# Side chains and their partners on a minibinder interface

The surface covered by this binder has two neighbouring parts: a helix-loop-helix stretch where nonpolar side chains lie beside glutamates, and a helix rich in positive charge. It belongs to a carboxymuconolactone decarboxylase-like domain-containing protein from Actinomycetes. Our 79-residue minibinder meets it mainly through its second and third helices. All structures and binding outcomes here are computed, and none is measured.

Target sequence: MTSRRPMSATTSEGCQMNGTNDGEATPPPTVSRRDRGIAAYARIFALPEQEVPAAFAELVGPEFAEEALQAAGGAGWWHPALTARDRSIAIITALACQGVADKRLRTHVRLGMRHGLDQDALTALAALLAGYIGYPRASITMETIKDEYAHTDRTEP

Starting binder sequence: NEFLDAARALIDALQPTADWSEELLKLYEEYKTAADEYAEDNENGEESWARMGEKALKRLAVRLIGYYEEYLEWAAENN

In silico complex, binder last:
């Protein structure tokens, strides 16, 4: 009954904890502040954690990236009082309020979908926001939601 | 990019099986996610995000192909 696997799979216990806690799990308490920030940005960028520091530095430069990693490792991103879903609602709202309409908004809509915000929930969010931020900005948010849902439907069998 | 196109064609043809290691399957899933993001960034003209993702995707592809080749050697030797 035992099958032997290639040697390359033998030393991933640390990665295994991060990988086997599925993508929404809080990092272990022994993880440094910086490593918690890396875990957060891995979810945002949809990249493995080991790729994040170099990728982020490529996007915004090493100094800004390092500050952002330290900030994302702080109390806000991983605090257990808010679920991943709650955080995505808050972040999408903040971006919508600022009129953000590009990859930054699209990224967090996609992350919110992975955190359990389905199309009905995201539509309800945009409708709620329209009363507080006005229809021009709320409709940008709604357009982004529809685009990301359409991409998801194209991959359905 | 010739390398990424060739790697995508190879990796898209793979079918995970029950005897894939947990690490091979994790790399496969990570590659697929990064590849989809890269394709969308190019479609939308997000040049800096695409450049960021391209480097990571190349490294993922190299690692994944290497792990898969090791798996094939193991499978051929152990039937």
């Amino acid at each position: 009954m035992t099958s032997r696997r290639p040697m390359s799979a033998t030393t991933s216990e640390g990665c295994q904890m991060n990988g086997t806690n599925d993508g929404e799990a809080t990092p272990p308490p022994t993880v440094s502040r910086r490593d918690r920030g890396i875990a957060a940005y891995a979810r945002i960028f949809a990249l493995p954690e080991q790729e994040v520091p170099a990728a982020f530095a490529e996007l915004v430069g090493p100094e800004f990236a390092e500050e952002a990693l330290q900030a994302a490792g702080g109390a806000g991103w991983w605090h257990p009082a808010l679920t991943a879903r709650d955080r995505s609602i808050a972040i999408i709202t903040a971006l919508a309020c600022q009129g953000v309409a590009d990859k930054r908004l699209r990224t967090h809509v996609r992350l919110g979908m992975r955190h359990g915000l389905d199309q009905d929930a995201l539509t309800a969010l945009a409708a709620l926001l329209a009363g507080y931020i006005g229809y021009p900005r709320a409709s940008i948010t709604m357009e982004t939601i529809k685009d990301e849902y359409a991409h998801t439907d194209r991959t359905e069998p | 990019n010739e390398f990424l196109d060739a790697a995508r064609a190879l990796i898209d043809a793979l079918q995970p099986t029950a005897d894939w290691s947990e690490e091979l399957l994790k790399l496969y899933e990570e590659y697929k996610t990064a590849a989809d993001e890269y394709a969308e960034d190019n479609e939308n003209g997000e040049e800096s995000w695409a450049r960021m993702g391209e480097k990571a995707l190349k490294r993922l592809a190299v690692r994944l192909i290497g792990y898969y080749e090791e798996y094939l050697e193991w499978a051929a030797e152990n039937n």

Each candidate is compared with the parent sequence, meaning the best design up to that point. Changes are always made in the binder.

1. What happens when L60M replaces a leucine in helix 3 with methionine? The candidate scores above the starting design and becomes the parent sequence. Leucine rests against target P48, while methionine keeps that contact and also reaches target E51. Its longer, unbranched chain may follow this surface more easily. Elsewhere, binder K55 settles against target E58, while binder T33 and W74 lose touch with target A46 and S3, respectively.

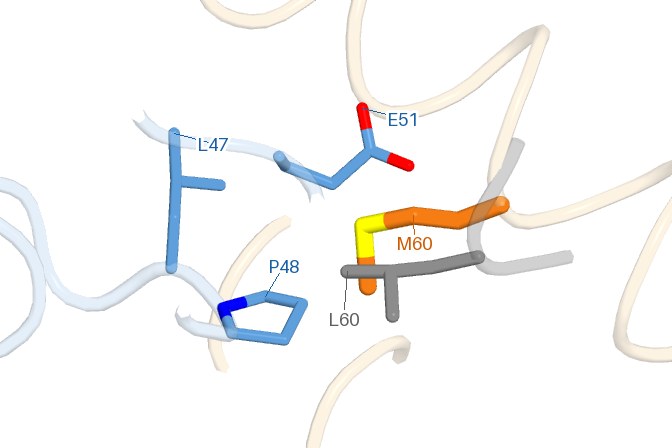
L60M beside target L47, P48 and E51, with the old side chain in gray, the new one in orange and target residues in blue. Only one of the repeated predictions is pictured each time, with dashes for its possible hydrogen bonds; the text counts only contacts that most of the models share.

2. How does E37L, which swaps a charge in helix 2 for a hydrocarbon, affect the design? It brings a large predicted gain and is carried forward. Glutamate forms salt bridges with target K103 and R110, whereas leucine only grazes those two and target F45 and A46. Binder E40 gains a hydrogen bond to target H151, and binder R51 a contact with target E58. Possibly the old salt bridges do not repay the cost of stripping water from a carboxylate beside nonpolar residues.

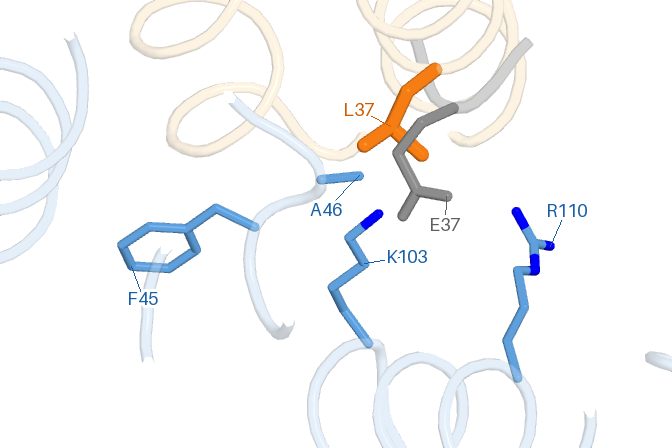
E37L among target F45, A46, K103 and R110.

3. What about an aromatic ring earlier in helix 2, through E30Y? This candidate comes out far behind in the prediction. The glutamate lies against target P48, but with tyrosine the binder cannot be placed reliably. The ring may be awkward to fit beside the target's loop, although there are no dependable new contacts to confirm that.

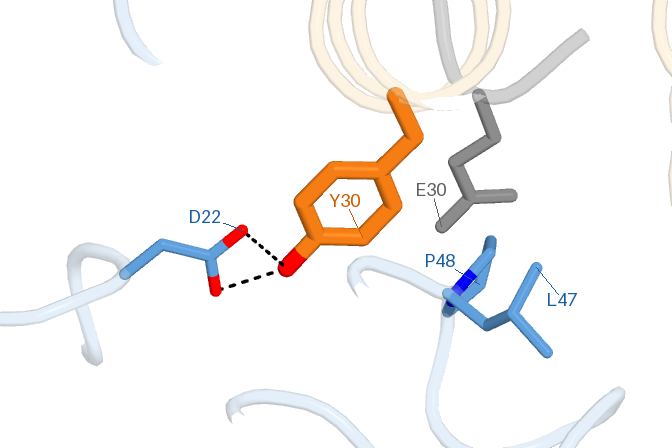
E30Y with target D22, L47 and P48.

4. Suppose W49Q turns a tryptophan in helix 3 into glutamine: what follows? The candidate is expected to be a much weaker binder. Tryptophan touches target F45, L59, K103 and R104, spanning both parts of the site, and the glutamine version has no trustworthy bound arrangement. A smaller, polar amide probably cannot replace a broad ring that suits both nonpolar residues and the hydrocarbon stems of basic ones.

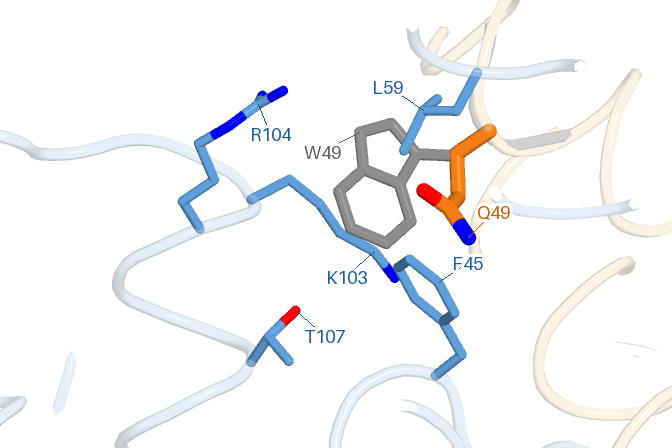
W49Q laid onto the parent's pose, with target F45, L59, K103, R104 and T107.

5. Next door in helix 3, what does S48F do? It produces a large predicted loss. Serine scarcely reaches target L59, while phenylalanine presses against target F45, L59 and V60. The binder shifts, and among other rearrangements its W49 trades target L59 for I44 and its E40 stops packing against target H151. The ring seems to win its own contacts by disturbing those of the binder as a whole.

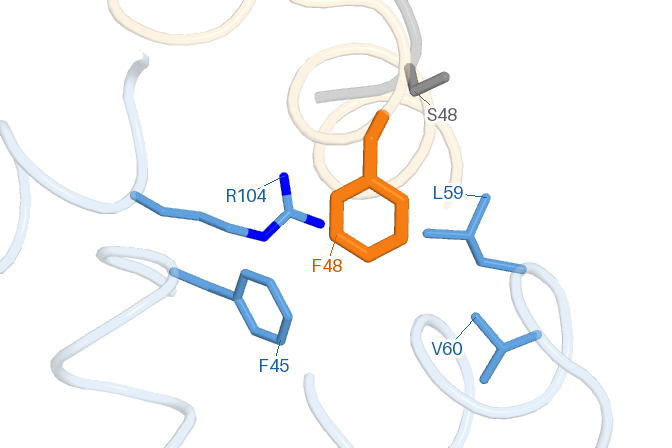
S48F near target F45, L59, V60 and R104.

6. Does E70H, toward the far end of helix 3, make a difference? The candidate scores about level with the parent sequence, which stays in place. Neither glutamate nor histidine holds a lasting contact with the target. The binder's placement moves here too, so a shift alone need not carry a penalty.

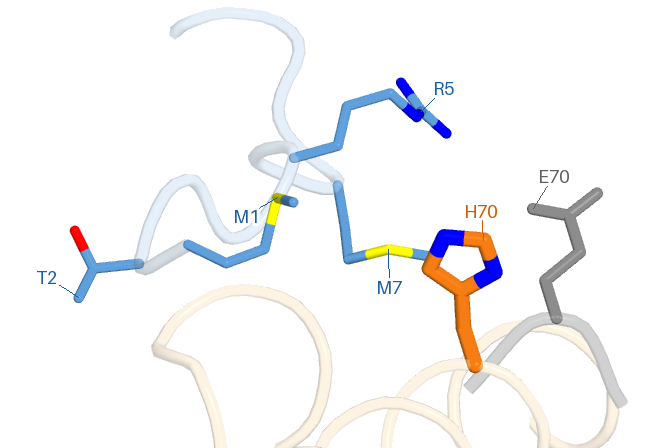
E70H with target M1, T2, R5 and M7.

7. What if M60R puts a positive charge near target E51? The result scores far below the parent sequence. Methionine lies against target P48 and E51, whereas the arginine complex is too uncertain for its contacts to be read. Since leucine and methionine both sit on the proline, the position probably calls for a nonpolar side chain, despite the acid nearby.

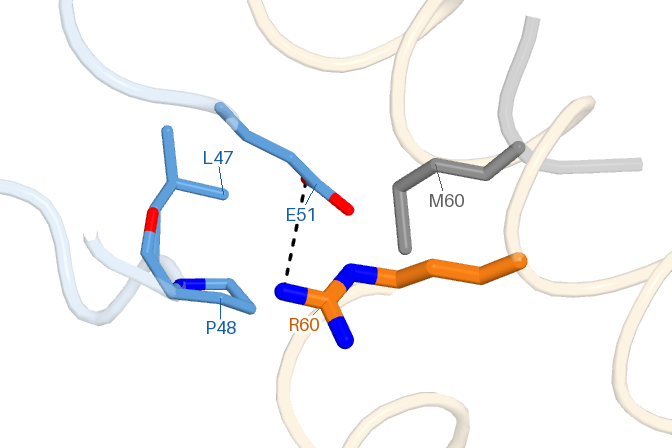
M60R beside target L47, P48 and E51.

8. How does the design respond when A56L enlarges an alanine in helix 3? It falls far behind in the prediction. Alanine touches target L47, and leucine adds target E51. Around it, however, binder M52 loses target F45 while picking up E58, binder M60 loses target P48, and binder R51 stops packing against target E58. The extra volume appears to lift the neighbours away from their partners.

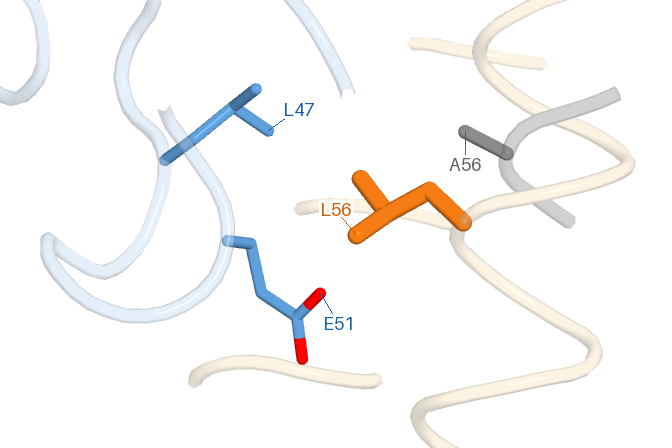
A56L with target L47 and E51.

9. What should we expect from A18T, in the loop before helix 2? The prediction is essentially unchanged, and alanine is retained. Neither the parent's alanine nor the new threonine engages the target consistently, so the added hydroxyl and methyl groups presumably have little to act on.

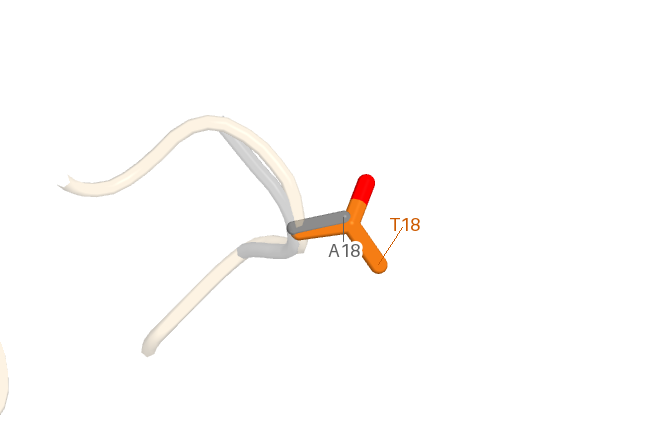
A18T with the old binder laid onto the new pose and no target residue near enough to draw.

10. What comes of G53Y, which gives a glycine position in helix 3 a tyrosine side chain? This candidate is expected to be a stronger binder and becomes the parent sequence. Glycine has no stable partner on the target. Tyrosine lies against target L47 and forms a hydrogen bond to the backbone of target F45, while binder D41 gains packing against target K103. A ring tipped with a hydroxyl seems well matched to a spot offering both nonpolar surface and accessible backbone.

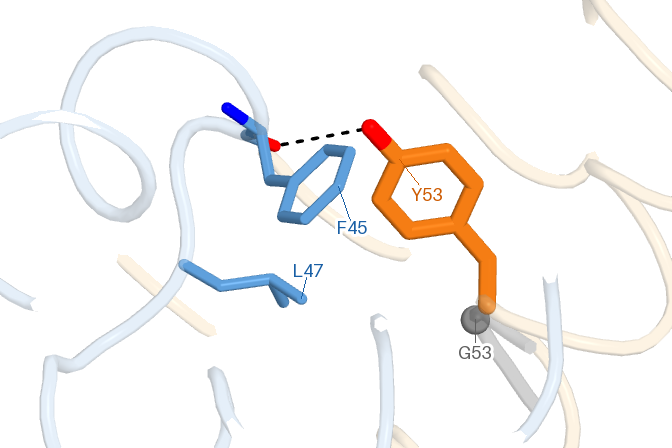
G53Y beside target F45 and L47.

11. And if Y53F keeps the ring but removes its hydroxyl? The predicted loss is large, so tyrosine stays. Phenylalanine still touches target L47, but the hydrogen bond to the target F45 backbone is gone. Because the two side chains differ only by the hydroxyl, the comparison points to that bond as the main source of tyrosine's advantage.

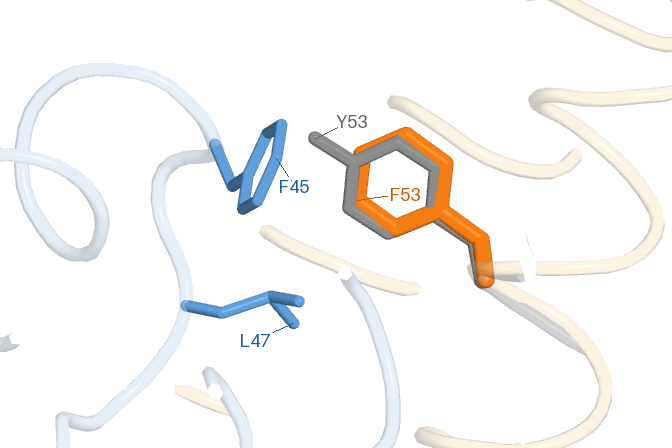
Y53F with target F45 and L47, the old binder laid onto the new pose.

12. Where does N44M, at the end of helix 2, leave us? It comes out roughly even in the prediction and is not adopted. Asparagine makes only glancing contact with target R106, and methionine lies more fully against it. Added contact with a flexible, charged side chain is apparently worth little here.

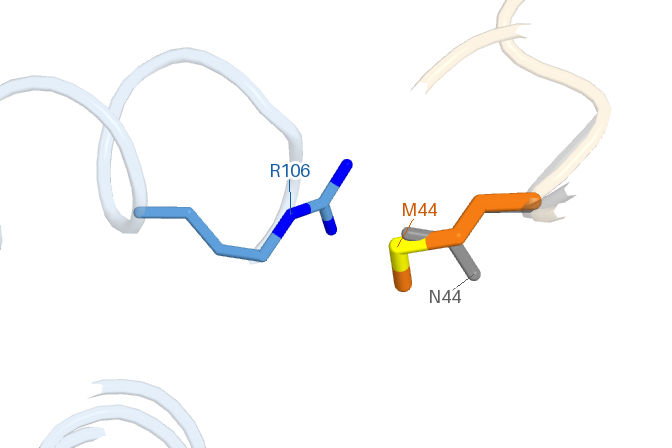
N44M next to target R106.

13. How does a ring fare at position 56, with A56Y? The candidate scores below the parent sequence. Tyrosine keeps alanine's contact with target L47 and adds target P48 and E51, but binder M60 loses its hold on P48, just as it does with leucine at 56. Both replacements may compete with that methionine for room. Size alone does not set the penalty, since the larger tyrosine costs less against its own parent.

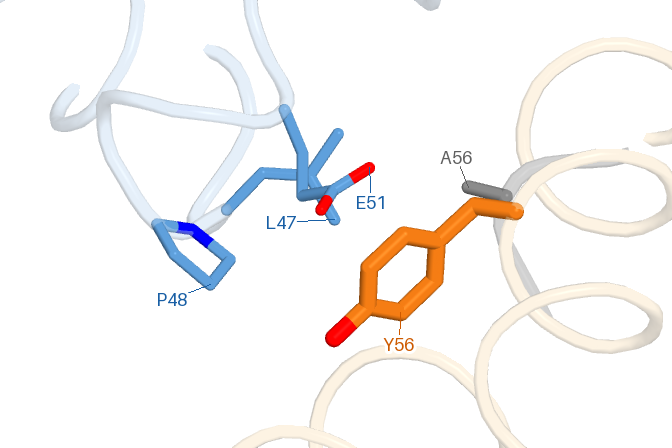
A56Y among target L47, P48 and E51.

14. What is the effect of reversing a charge in helix 2 with D41K? We get a candidate expected to be a far weaker binder. Aspartate both touches target K103 and forms a salt bridge with it. Lysine gives up those interactions and brings its positive charge close to target R106, so an attraction is probably replaced by a repulsion.

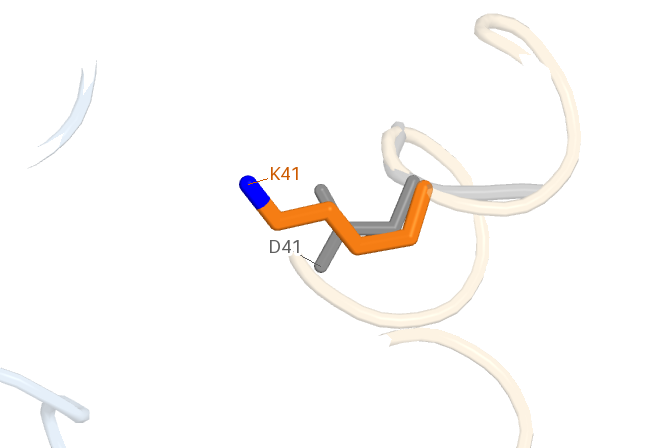
D41K with the old binder laid onto the new pose and no target residue within drawing range.

15. What does E22T, near the start of helix 2, do to the design? It comes out behind in the prediction. Neither glutamate nor threonine stays in contact with the target, so the contacts do not explain the result. Threonine is generally less favourable in helices, but that is only a possible cause.

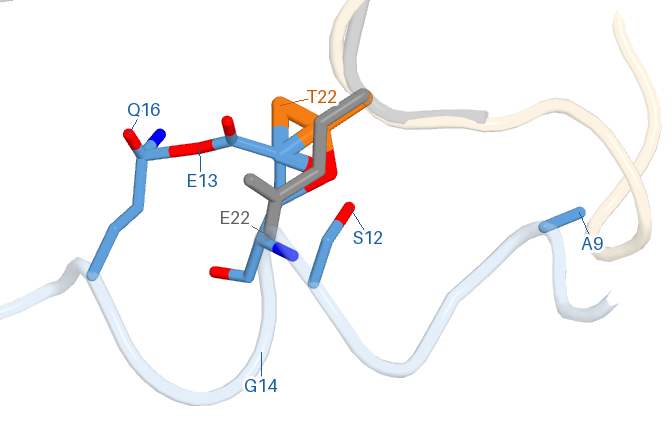
E22T with target A9, S12, E13, G14 and Q16, the old binder laid onto the new pose.

16. How about a charge reversal at position 30, E30K? The candidate scores about the same as the parent sequence, and glutamate is kept. Lysine rests on target P48 just as glutamate does. Taken with E30Y, this suggests that a slender, flexible side chain matters more here than the sign of its charge.

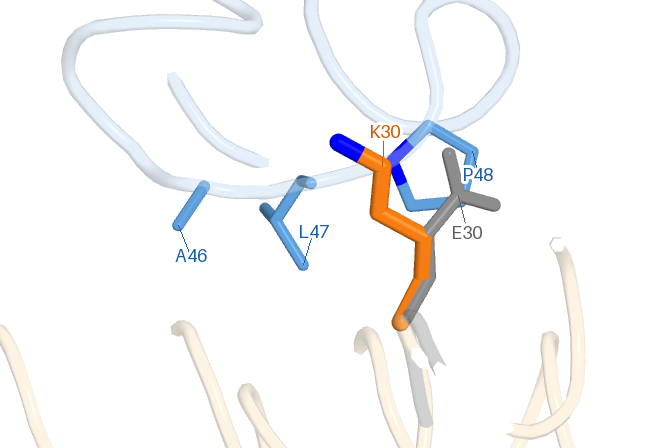
E30K with target A46, L47 and P48, the old binder laid onto the new pose.

17. What happens when M52V puts a short, branched side chain in place of a methionine in helix 3? There is a predicted loss. Methionine reaches target F45, A55 and L59, while valine keeps the latter two and touches target E58 instead of F45. Binder E46 also stops packing against target K103. Nonpolar character alone seems insufficient without the length to reach the target's phenylalanine.

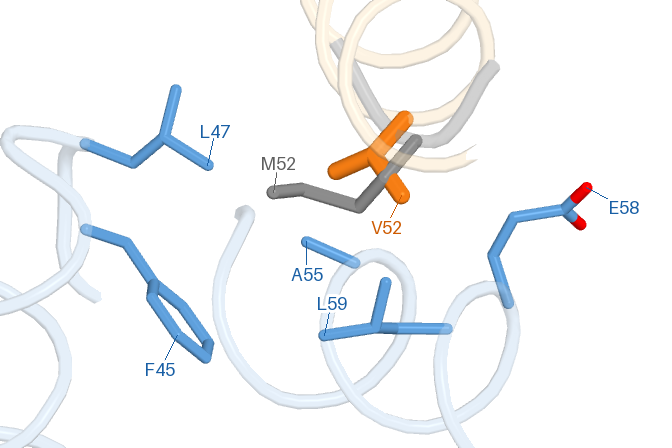
M52V among target F45, L47, A55, E58 and L59.

18. What if D41N keeps the shape of the aspartate but removes its charge? The candidate scores below the parent sequence and is set aside. Asparagine forms a hydrogen bond to target K103 in place of aspartate's salt bridge and packing. With D41K, this gives a predicted order of negative, then neutral, then positive, as we would expect opposite a basic surface.

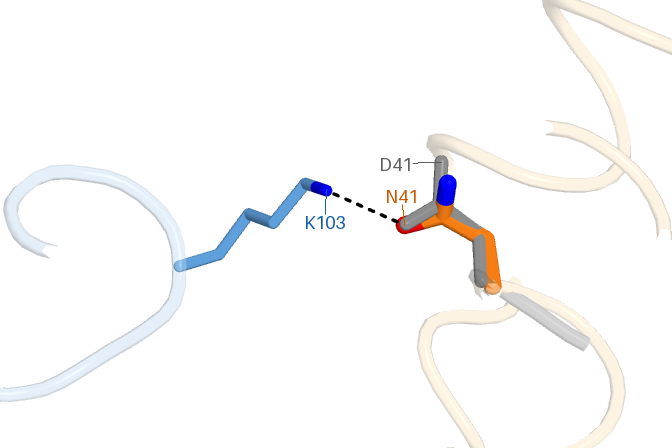
D41N next to target K103.

The best design overall is candidate 10, which carries L60M, E37L and G53Y. It is expected to be a much stronger binder than the starting design, and its interface is predicted with confidence.

Final binder sequence: NEFLDAARALIDALQPTADWSEELLKLYEEYKTAADLYAEDNENGEESWARMYEKALKRMAVRLIGYYEEYLEWAAENN

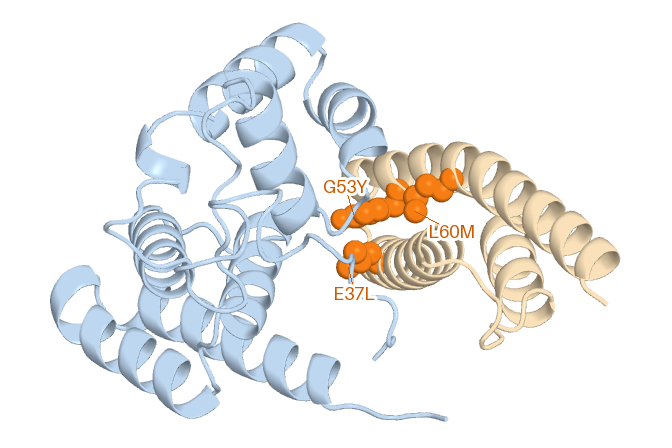
The whole final complex, with the target in pale blue, the binder in pale orange and the side chains that differ from the start as orange spheres.

So what does this target want from a binder? On helix 3, the predictions favor nonpolar surface in particular shapes. Tryptophan at 49 spans target F45, L59, K103 and R104, methionine at 52 reaches target F45, A55 and L59, and methionine at 60 covers target P48 and E51. Position 53 does best with tyrosine, whose hydroxyl meets the target backbone, while 48 and 56 do best staying small. Along the edge, binder R51 and K55 pair with target E58, and binder R59 and R63 with target E51, although no candidate tests those pairs directly.

Opposite the target's basic helix, the predictions favor a negative charge at binder position 41, facing target K103, and the modelled complex also pairs binder E40 and E46 with target R110 and R106, respectively. At 37, however, leucine is favored over glutamate despite the salt bridges given up. Position 30 accepts a flexible side chain of either charge.

The predictions argue against a ring at 30 or 48, extra bulk at 56, a positive charge at 41 or 60, shorter side chains at 49 and 52, and removal of the hydroxyl at 53. Away from the interface, they also prefer glutamate to threonine at 22. Any added contact should be weighed against what it costs the neighbouring residues, especially binder W49, M52 and M60.